The target is a DUF3127 domain-containing protein from Prevotellaceae.

Target sequence: MQLELQGQTIPNEKIIDEDTTLVIVGLNFEPGARWQFMYNGFKISMIVKDDALMQKINEGERFGKGDAIKVKLRRIQRYNKDYRTYENKSYKIIEFYEHVIPQKPLDMFKNEQ

Starting binder sequence: SKDTRLVIANLIDQYGNKIYKKPIKVRVPKSFKPSPKVTQFDVEIDGKKYFVGIQKNKKGELDPAFRLLN

Computed backbone of the complex, before any changes:
Amino acid sequence: MQLELQGQTIPNEKIIDEDTTLVIVGLNFEPGARWQFMYNGFKISMIVKDDALMQKINEGERFGKGDAIKVKLRRIQRYNKDYRTYENKSYKIIEFYEHVIPQKPLDMFKNEQ
Amino acid sequence: SKDTRLVIANLIDQYGNKIYKKPIKVRVPKSFKPSPKVTQFDVEIDGKKYFVGIQKNKKGELDPAFRLLN
């Protein structure tokens, strides 16, 4: 954020990098295809190019809808003068940390003998 | 402002489910057009920071929602 006391122009775009968890909603293993994720309650899409993630796929690791990945996510924001705030315009995974496969809670099986 | 309008944003959980509690009013440009892609803003209202997203609901209507920023 620029301090307005100096009268400086507000930057049109900015980049935010954050460690976060994305839930896979849709995937496509074709090169250049877009994957869909749940991010903070909203569906987003992006092209997945991260080398470490692609290497796990090439080694035969299975990824499925509902799985999560822990990543460093880059958000590119663009300033909207009418709203006087930054909008998220695009997303990129810039580092892959971990593939998380959800497990069912034990109580979901009830009292099976 | 004459180039913006107020919309009511509903609280959602991390999976996007409506919680139907403590909605907030969010000002958006009147020129904002509905899109199947979610549009997301960071918003500050009365010193509190919110993560606001606008997407179409199943009826094709604007469906603003929010989460608190940590």
């Amino acid at each position: 954020m620029q301090l307005e006391l100096q009268g400086q122009t507000i930057p049109n775009e900015k980049i935010i990098d954050e460690d976060t968890t994305l839930v896979i909603v849709g995937l496509n293993f074709e090169p250049g295809a877009r994957w869909q994720f749940m991010y903070n309650g909203f569906k987003i899409s992006m092209i997945v190019k991260d080398d470490a993630l692609m290497q796990k796929i090439n080694e035969g690791e299975r990824f499925g809808k509902g799985d999560a990945i822990k990543v460093k996510l880059r958000r590119i924001q663009r300033y909207n003068k009418d709203y006087r705030t930054y909008e998220n315009k695009s997303y990129k995974i810039i580092e892959f940390y971990e593939h998380v496969i959800p497990q069912k809670p034990l109580d979901m099986f009830k009292n099976e003998q | 402002s004459k180039d913006t309008r107020l919309v009511i944003a509903n609280l959602i959980d991390q999976y996007g489910n409506k919680i139907y509690k403590k909605p907030i009013k969010v000002r958006v440009p009147k020129s904002f057009k509905p899109s199947p892609k979610v549009t997301q803003f960071d918003v500050e209202i009365d010193g509190k920071k919110y993560f606001v997203g606008i997407q179409k609901n199943k009826k094709g209507e604007l469906d603003p929602a929010f989460r608190l920023l940590n």

Every structure and binding outcome here is a computed prediction, with no experimental measurement behind it.

## Variant 1

V28K/Q55N ranks far lower than the starting design, which remains the running best. Binder V28, in strand 2, has no stable target contact, and Q55, in strand 4, only grazes target F42. The variant has no reliable pose, which such slight contacts do not explain.

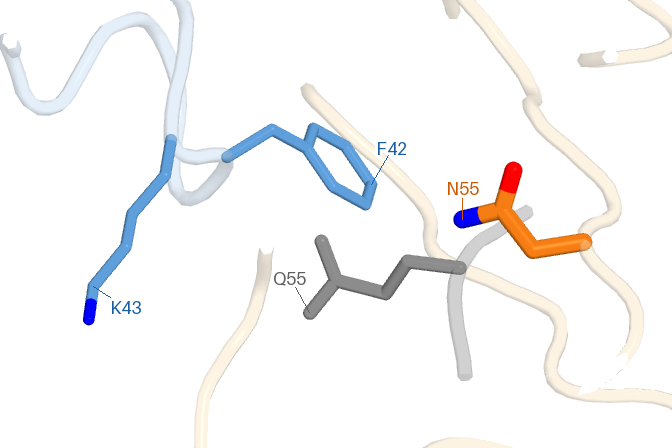
Q55N overlaid on the earlier pose near target F42 and K43, with the old side chain gray, the new orange and target residues blue. Only one of the repeated predictions is pictured each time, with dashes for its possible hydrogen bonds; the text counts only contacts that most of the models share.

## Variant 2

T39Y/F51L/Q55W ranks far higher and becomes the running best. In binder strand 3, threonine only brushes target E87, whereas tyrosine packs against Y83 and E87. In strand 4, leucine keeps phenylalanine's contacts with target Y39, N40 and F42, and tryptophan now packs against F42. The new aromatic rings plausibly bury more surface, though no mutation is tested alone.

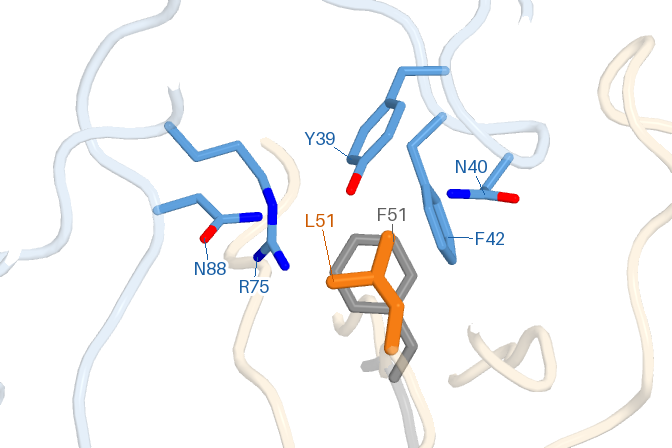
F51L among target Y39, N40, F42, R75 and N88.

## Variant 3

N17E/Q40M/R67Q ranks far lower and is dropped. No convincing pose emerges. In the running best, loop residue N17 hydrogen-bonds to the backbone of the target's tail, and R67, in strand 5, rests against target N40. Binder Q40, in strand 3, pairs backbones with target N88 and hydrogen-bonds to Y91, a side-chain bond that methionine is ill-suited to make.

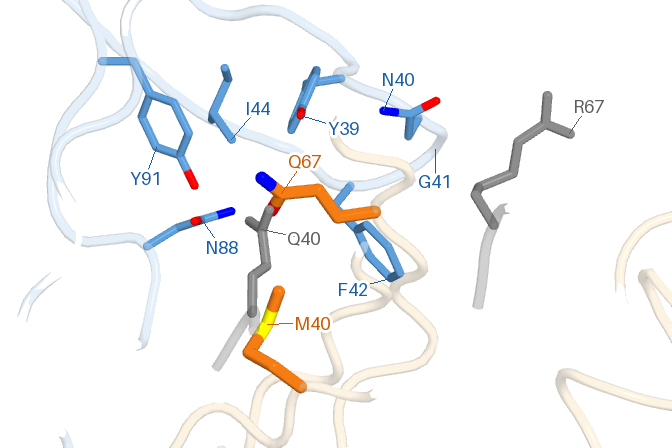
Q40M/R67Q overlaid on the earlier pose near target N40, F42, N88 and Y91.

## Variant 4

With G53S/F66M, the binder ranks lower, so variant 2 stands. Serine in strand 4 packs against target F42, which glycine only skims, while position 66 loses its faint contact there. The pose shifts, and binder I12 and Q40 both lose F42, suggesting that the added side chain crowds this ring.

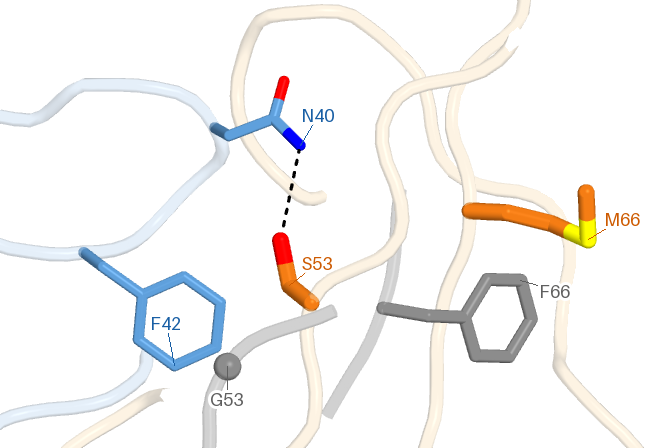
G53S/F66M beside target N40 and F42.

## Variant 5

Q40V/F41L ranks far lower and is discarded. Both mutations lie in strand 3, and the pose becomes uncertain. Valine cannot reproduce glutamine's hydrogen bond to target Y91, and leucine removes a ring that lies against target Y83 and T85. Either loss could matter.

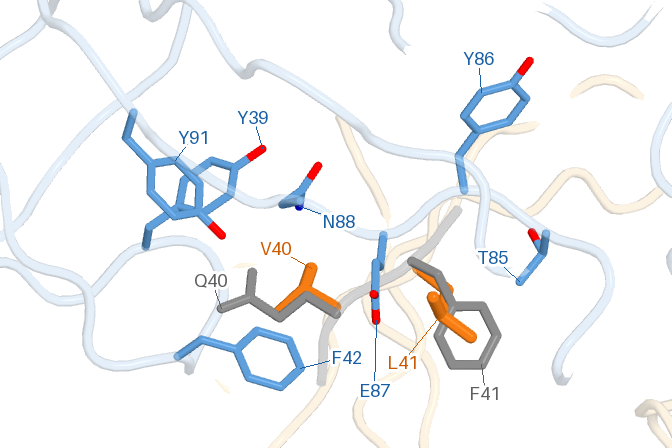
Q40V/F41L near target F42, T85, N88 and Y91.

## Variant 6

K37N/L69V also ranks far lower, leaving the running best unchanged. Both sit in binder loops: K37 has no lasting target contact, and L69 only brushes target Y39, N40 and R75. These contacts do not explain why the variant lacks a reliable pose.

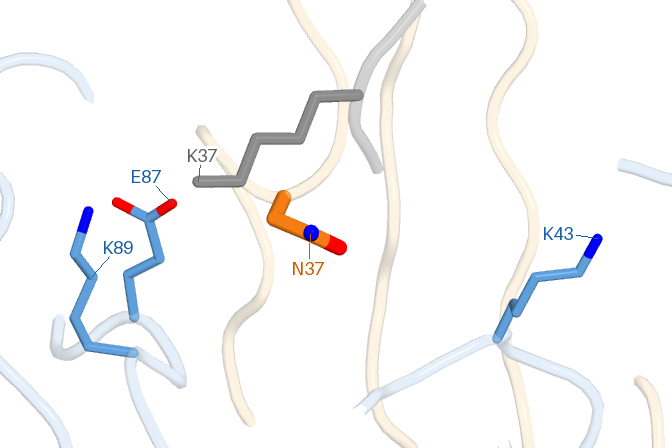
K37N overlaid on the earlier pose near target K43, E87 and K89.

## Variant 7

D13Q/Y15L/Q40W ranks far lower and is set aside. It has no dependable pose. In the binder loop after strand 1, D13 skims target N40 and G41, and Y15 packs against V23, M108 and F109. Leucine may cover that patch poorly, and tryptophan may be too bulky for glutamine's place between target F42, N88 and Y91.

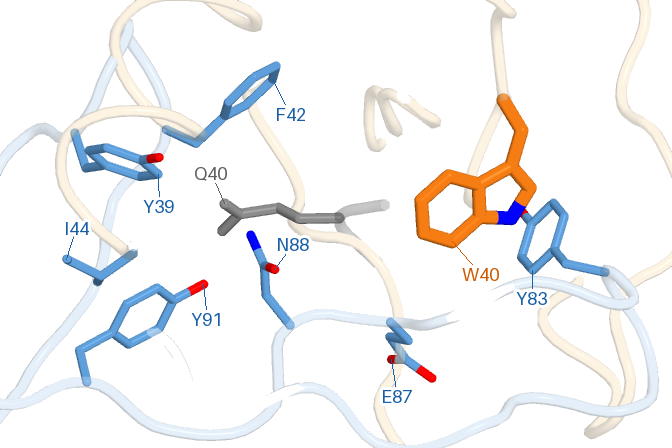
Q40W overlaid on the earlier pose near target F42, N88 and Y91.

## Variant 8

I19K/V38P ranks higher and is carried forward. Binder loop position 19 makes no stable target contact either way, and proline packs against target F42 as valine does. The contacts leave the gain unexplained, though proline may stiffen the loop leading into strand 3.

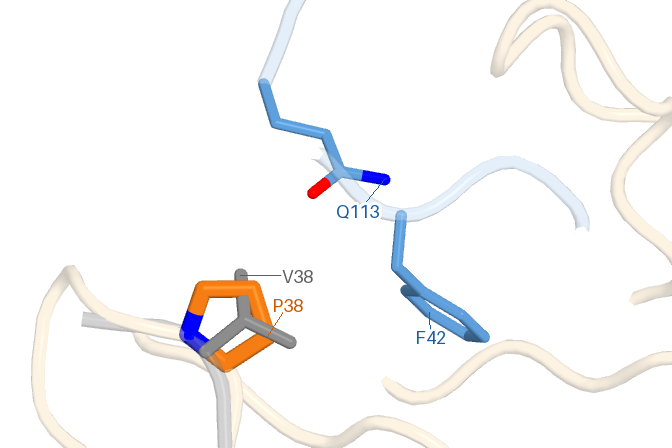
V38P near target F42 and Q113.

## Variant 9

P64S/F66I ranks higher than variant 8 and replaces it as the running best. Neither new residue, both in strand 5, holds a target contact, and phenylalanine's faint touch on target F42 disappears. Nearby, binder R67 gains a hydrogen bond to target N40, while the loop after strand 1 loses some packing. The benefit is probably indirect, perhaps a better-positioned strand.

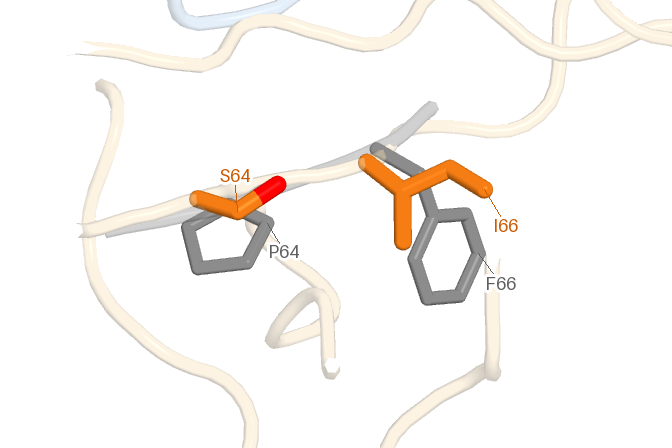
P64S/F66I, with no target residue close enough to draw.

## Variant 10

I12M/Y39F ranks lower and is not kept. Methionine in strand 1 preserves packing against target G41 and F42. Phenylalanine still lies against target Y83 and E87, but lacks the hydroxyl for tyrosine's hydrogen bond to T85. Binder D42 also loses its bond to target Q77, so weaker polar pairing may be the cost.

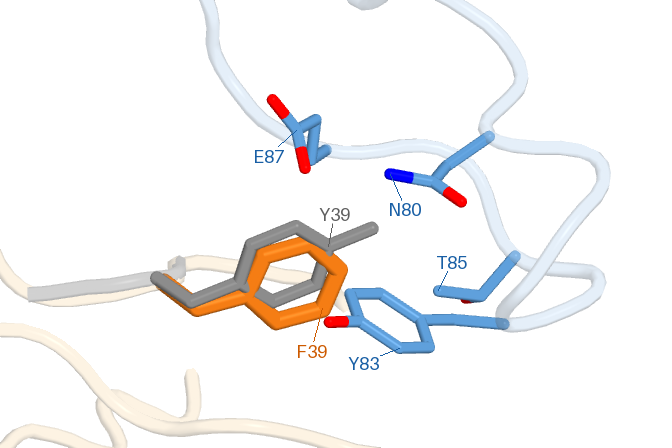
Y39F beside target N80, Y83, T85 and E87.

## Variant 11

F41P/G53W/R67N ranks far lower, and variant 9 stays. No credible pose is found. Proline replaces the ring against target T85 and could distort strand 3. Tryptophan adds great bulk beside target F42, and asparagine may be too short for arginine's hydrogen bond to target N40.

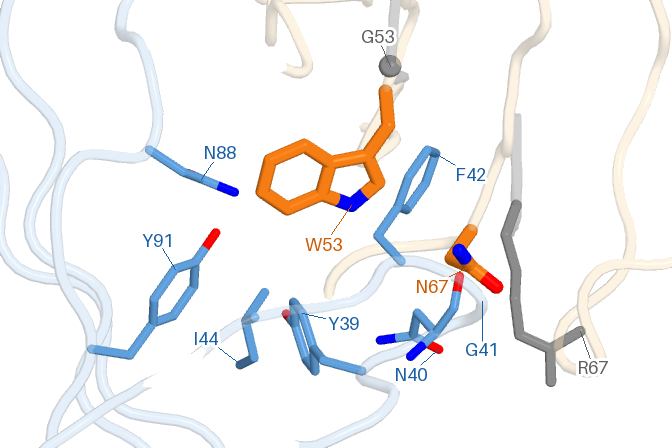
G53W/R67N overlaid on the earlier pose near target N40, G41 and F42.

## Variant 12

The conservative pair D42E/L51M ranks lower and is dropped. In strand 3, glutamate keeps aspartate's salt bridge with target R75 but loses the hydrogen bond to Q77, perhaps through its extra length. Methionine retains packing against target Y39 and F42 and also reaches N88. Elsewhere, binder D3 loses its salt bridge with target R84.

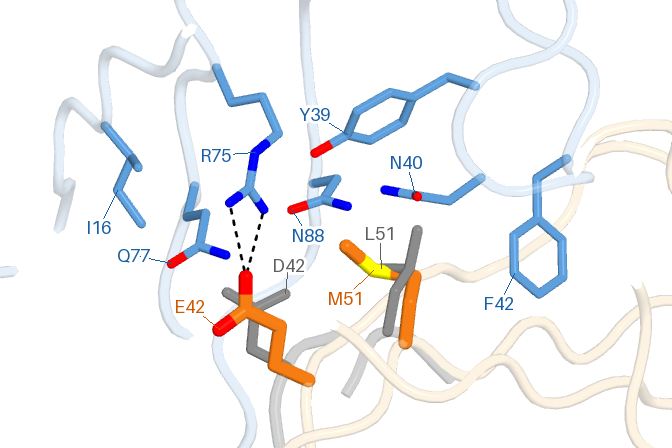
D42E/L51M near target Y39, F42, R75, Q77 and N88.

## Variant 13

D3P/Y15D ranks lower, so the running best holds. Both are binder loop mutations. Uncharged proline gives up the salt bridge with target R84. Aspartate abandons tyrosine's packing against target V23, a nonpolar side chain unsuited to a charged partner, and merely grazes M38 and G41.

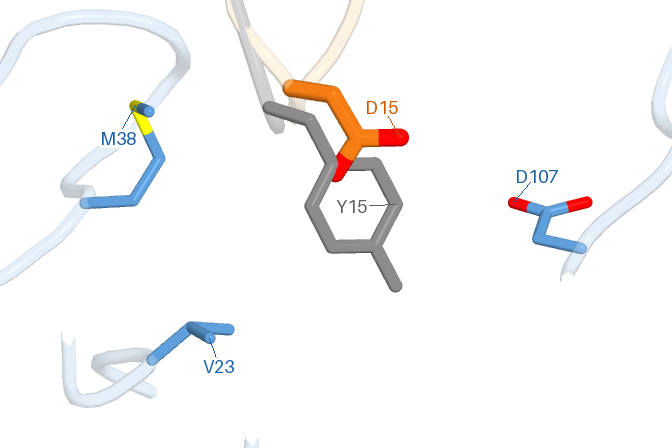
Y15D near target V23, M38 and D107.

## Variant 14

I12V/R67Q ranks far lower and is discarded. Valine, one carbon smaller than isoleucine, loses target F42 and only skims N40 and G41. Glutamine still rests against target N40 but without arginine's hydrogen bond, and binder D3's salt bridge also breaks. Reach may matter at both mutated positions.

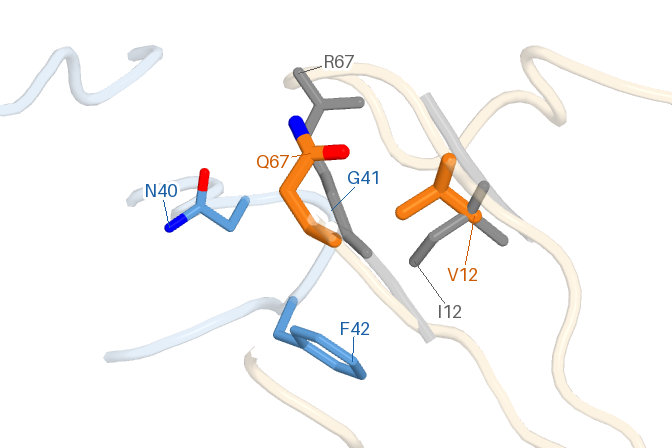
I12V/R67Q beside target N40, G41 and F42.

## Variant 15

For F32M/L69A, the design ranks far lower and is not retained. In a binder loop, methionine still packs against target Y83, though without ring-to-ring contact. Alanine grazes only target N40, where leucine also brushes Y39 and R75. These modest changes do not readily explain so large a drop.

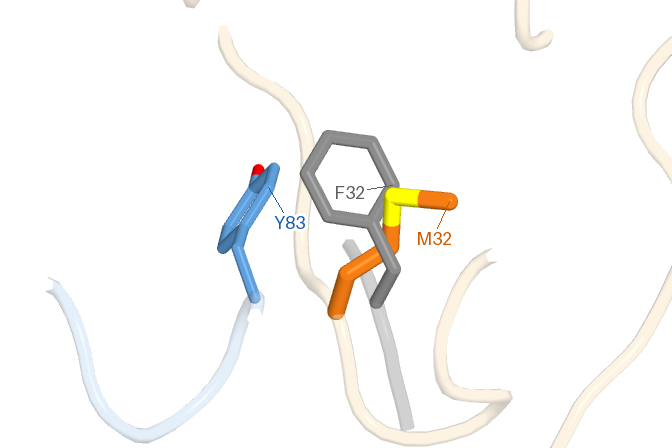
F32M beside target Y83.

## Variant 16

I12T/P29R/F41Y ranks far lower, leaving variant 9 in place. Threonine, like valine, loses target F42. Arginine in strand 2 keeps proline's packing against target Y83 but brings a positive charge close to R84, which probably repels it. Tyrosine preserves phenylalanine's contact with target T85.

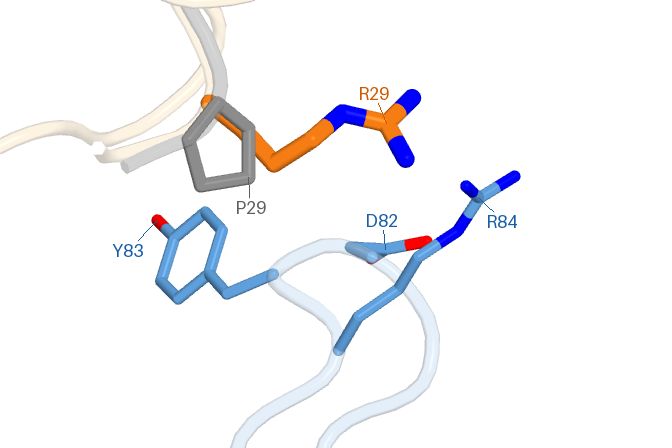
P29R near target D82, Y83 and R84.

## Variant 17

D42S/L51M/R67P ranks far lower and is set aside. Neutral serine loses both the salt bridge with target R75 and the hydrogen bond to Q77. Proline packs against target N40 and F42 but forfeits arginine's hydrogen bond. The pose shifts, and methionine leaves target Y39 and F42. It keeps both in variant 12, so the other mutations probably drive the movement.

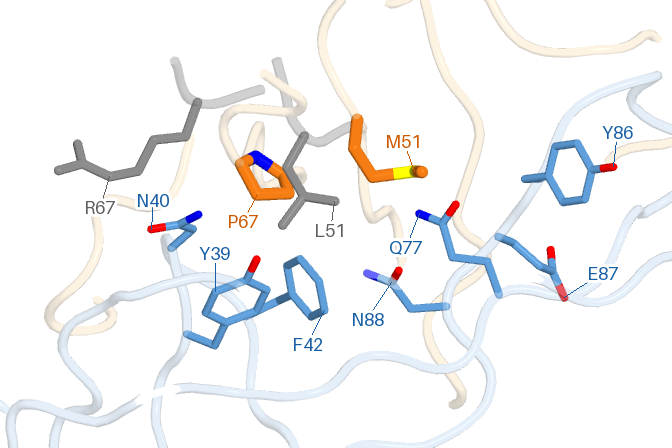
L51M/R67P near target Y39, N40, F42 and N88.

## Variant 18

Y15F/Q40V/R67A ranks far lower and is dropped. The pose is again uncertain. Phenylalanine keeps a ring that could meet target V23, but valine and alanine remove the polar groups that bond to target Y91 and N40, making them the likelier causes.

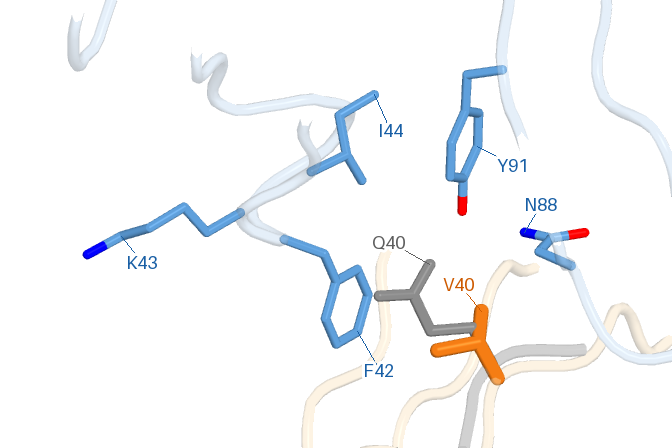
Q40V overlaid on the earlier pose near target F42, N88 and Y91.

## The overall best

Variant 9 is the best design. It carries I19K/V38P/T39Y/F51L/Q55W/P64S/F66I, ranks far higher than the start and has a confidently predicted interface.

Final binder sequence: SKDTRLVIANLIDQYGNKKYKKPIKVRVPKSFKPSPKPYQFDVEIDGKKYLVGIWKNKKGELDSAIRLLN

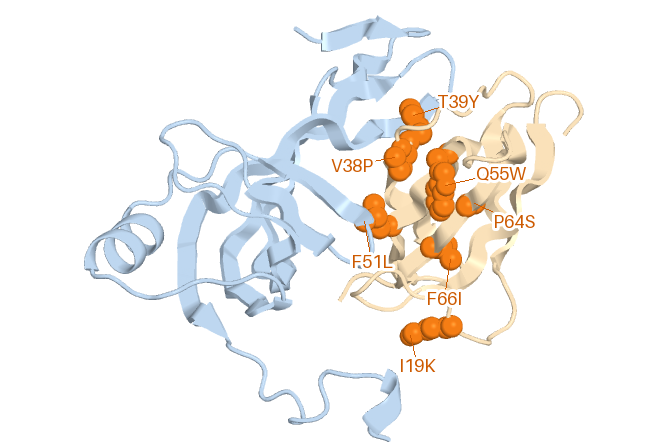
The final complex, with the target pale blue, the binder pale orange and side chains changed from the start as orange spheres.

## What this target wants

Since mutations always come in groups, each preference is an inference. The predictions favor a binder strand 3 that pairs backbones with target N88 and presents four well-matched side chains. Binder Y39 offers a ring to target Y83 and E87 and a hydroxyl to T85. Binder Q40 hydrogen-bonds to target Y91, and every variant replacing it lacks a reliable pose. Binder F41 lies against target T85, and the short, acidic D42 meets both target R75 and Q77.

Around target F42, the predictions favor nonpolar packing from binder I12, L51 and A65, with the long, polar R67 bonding to neighboring target N40. At the edges, binder Y15 covers target V23, binder P29 and F32 rest against target Y83, and binder D3 pairs with target R84.

They disfavor shorter side chains at binder positions 12, 67 and 69, added bulk at 53, proline in strand 3, an acid facing target V23 and a positive charge beside target R84.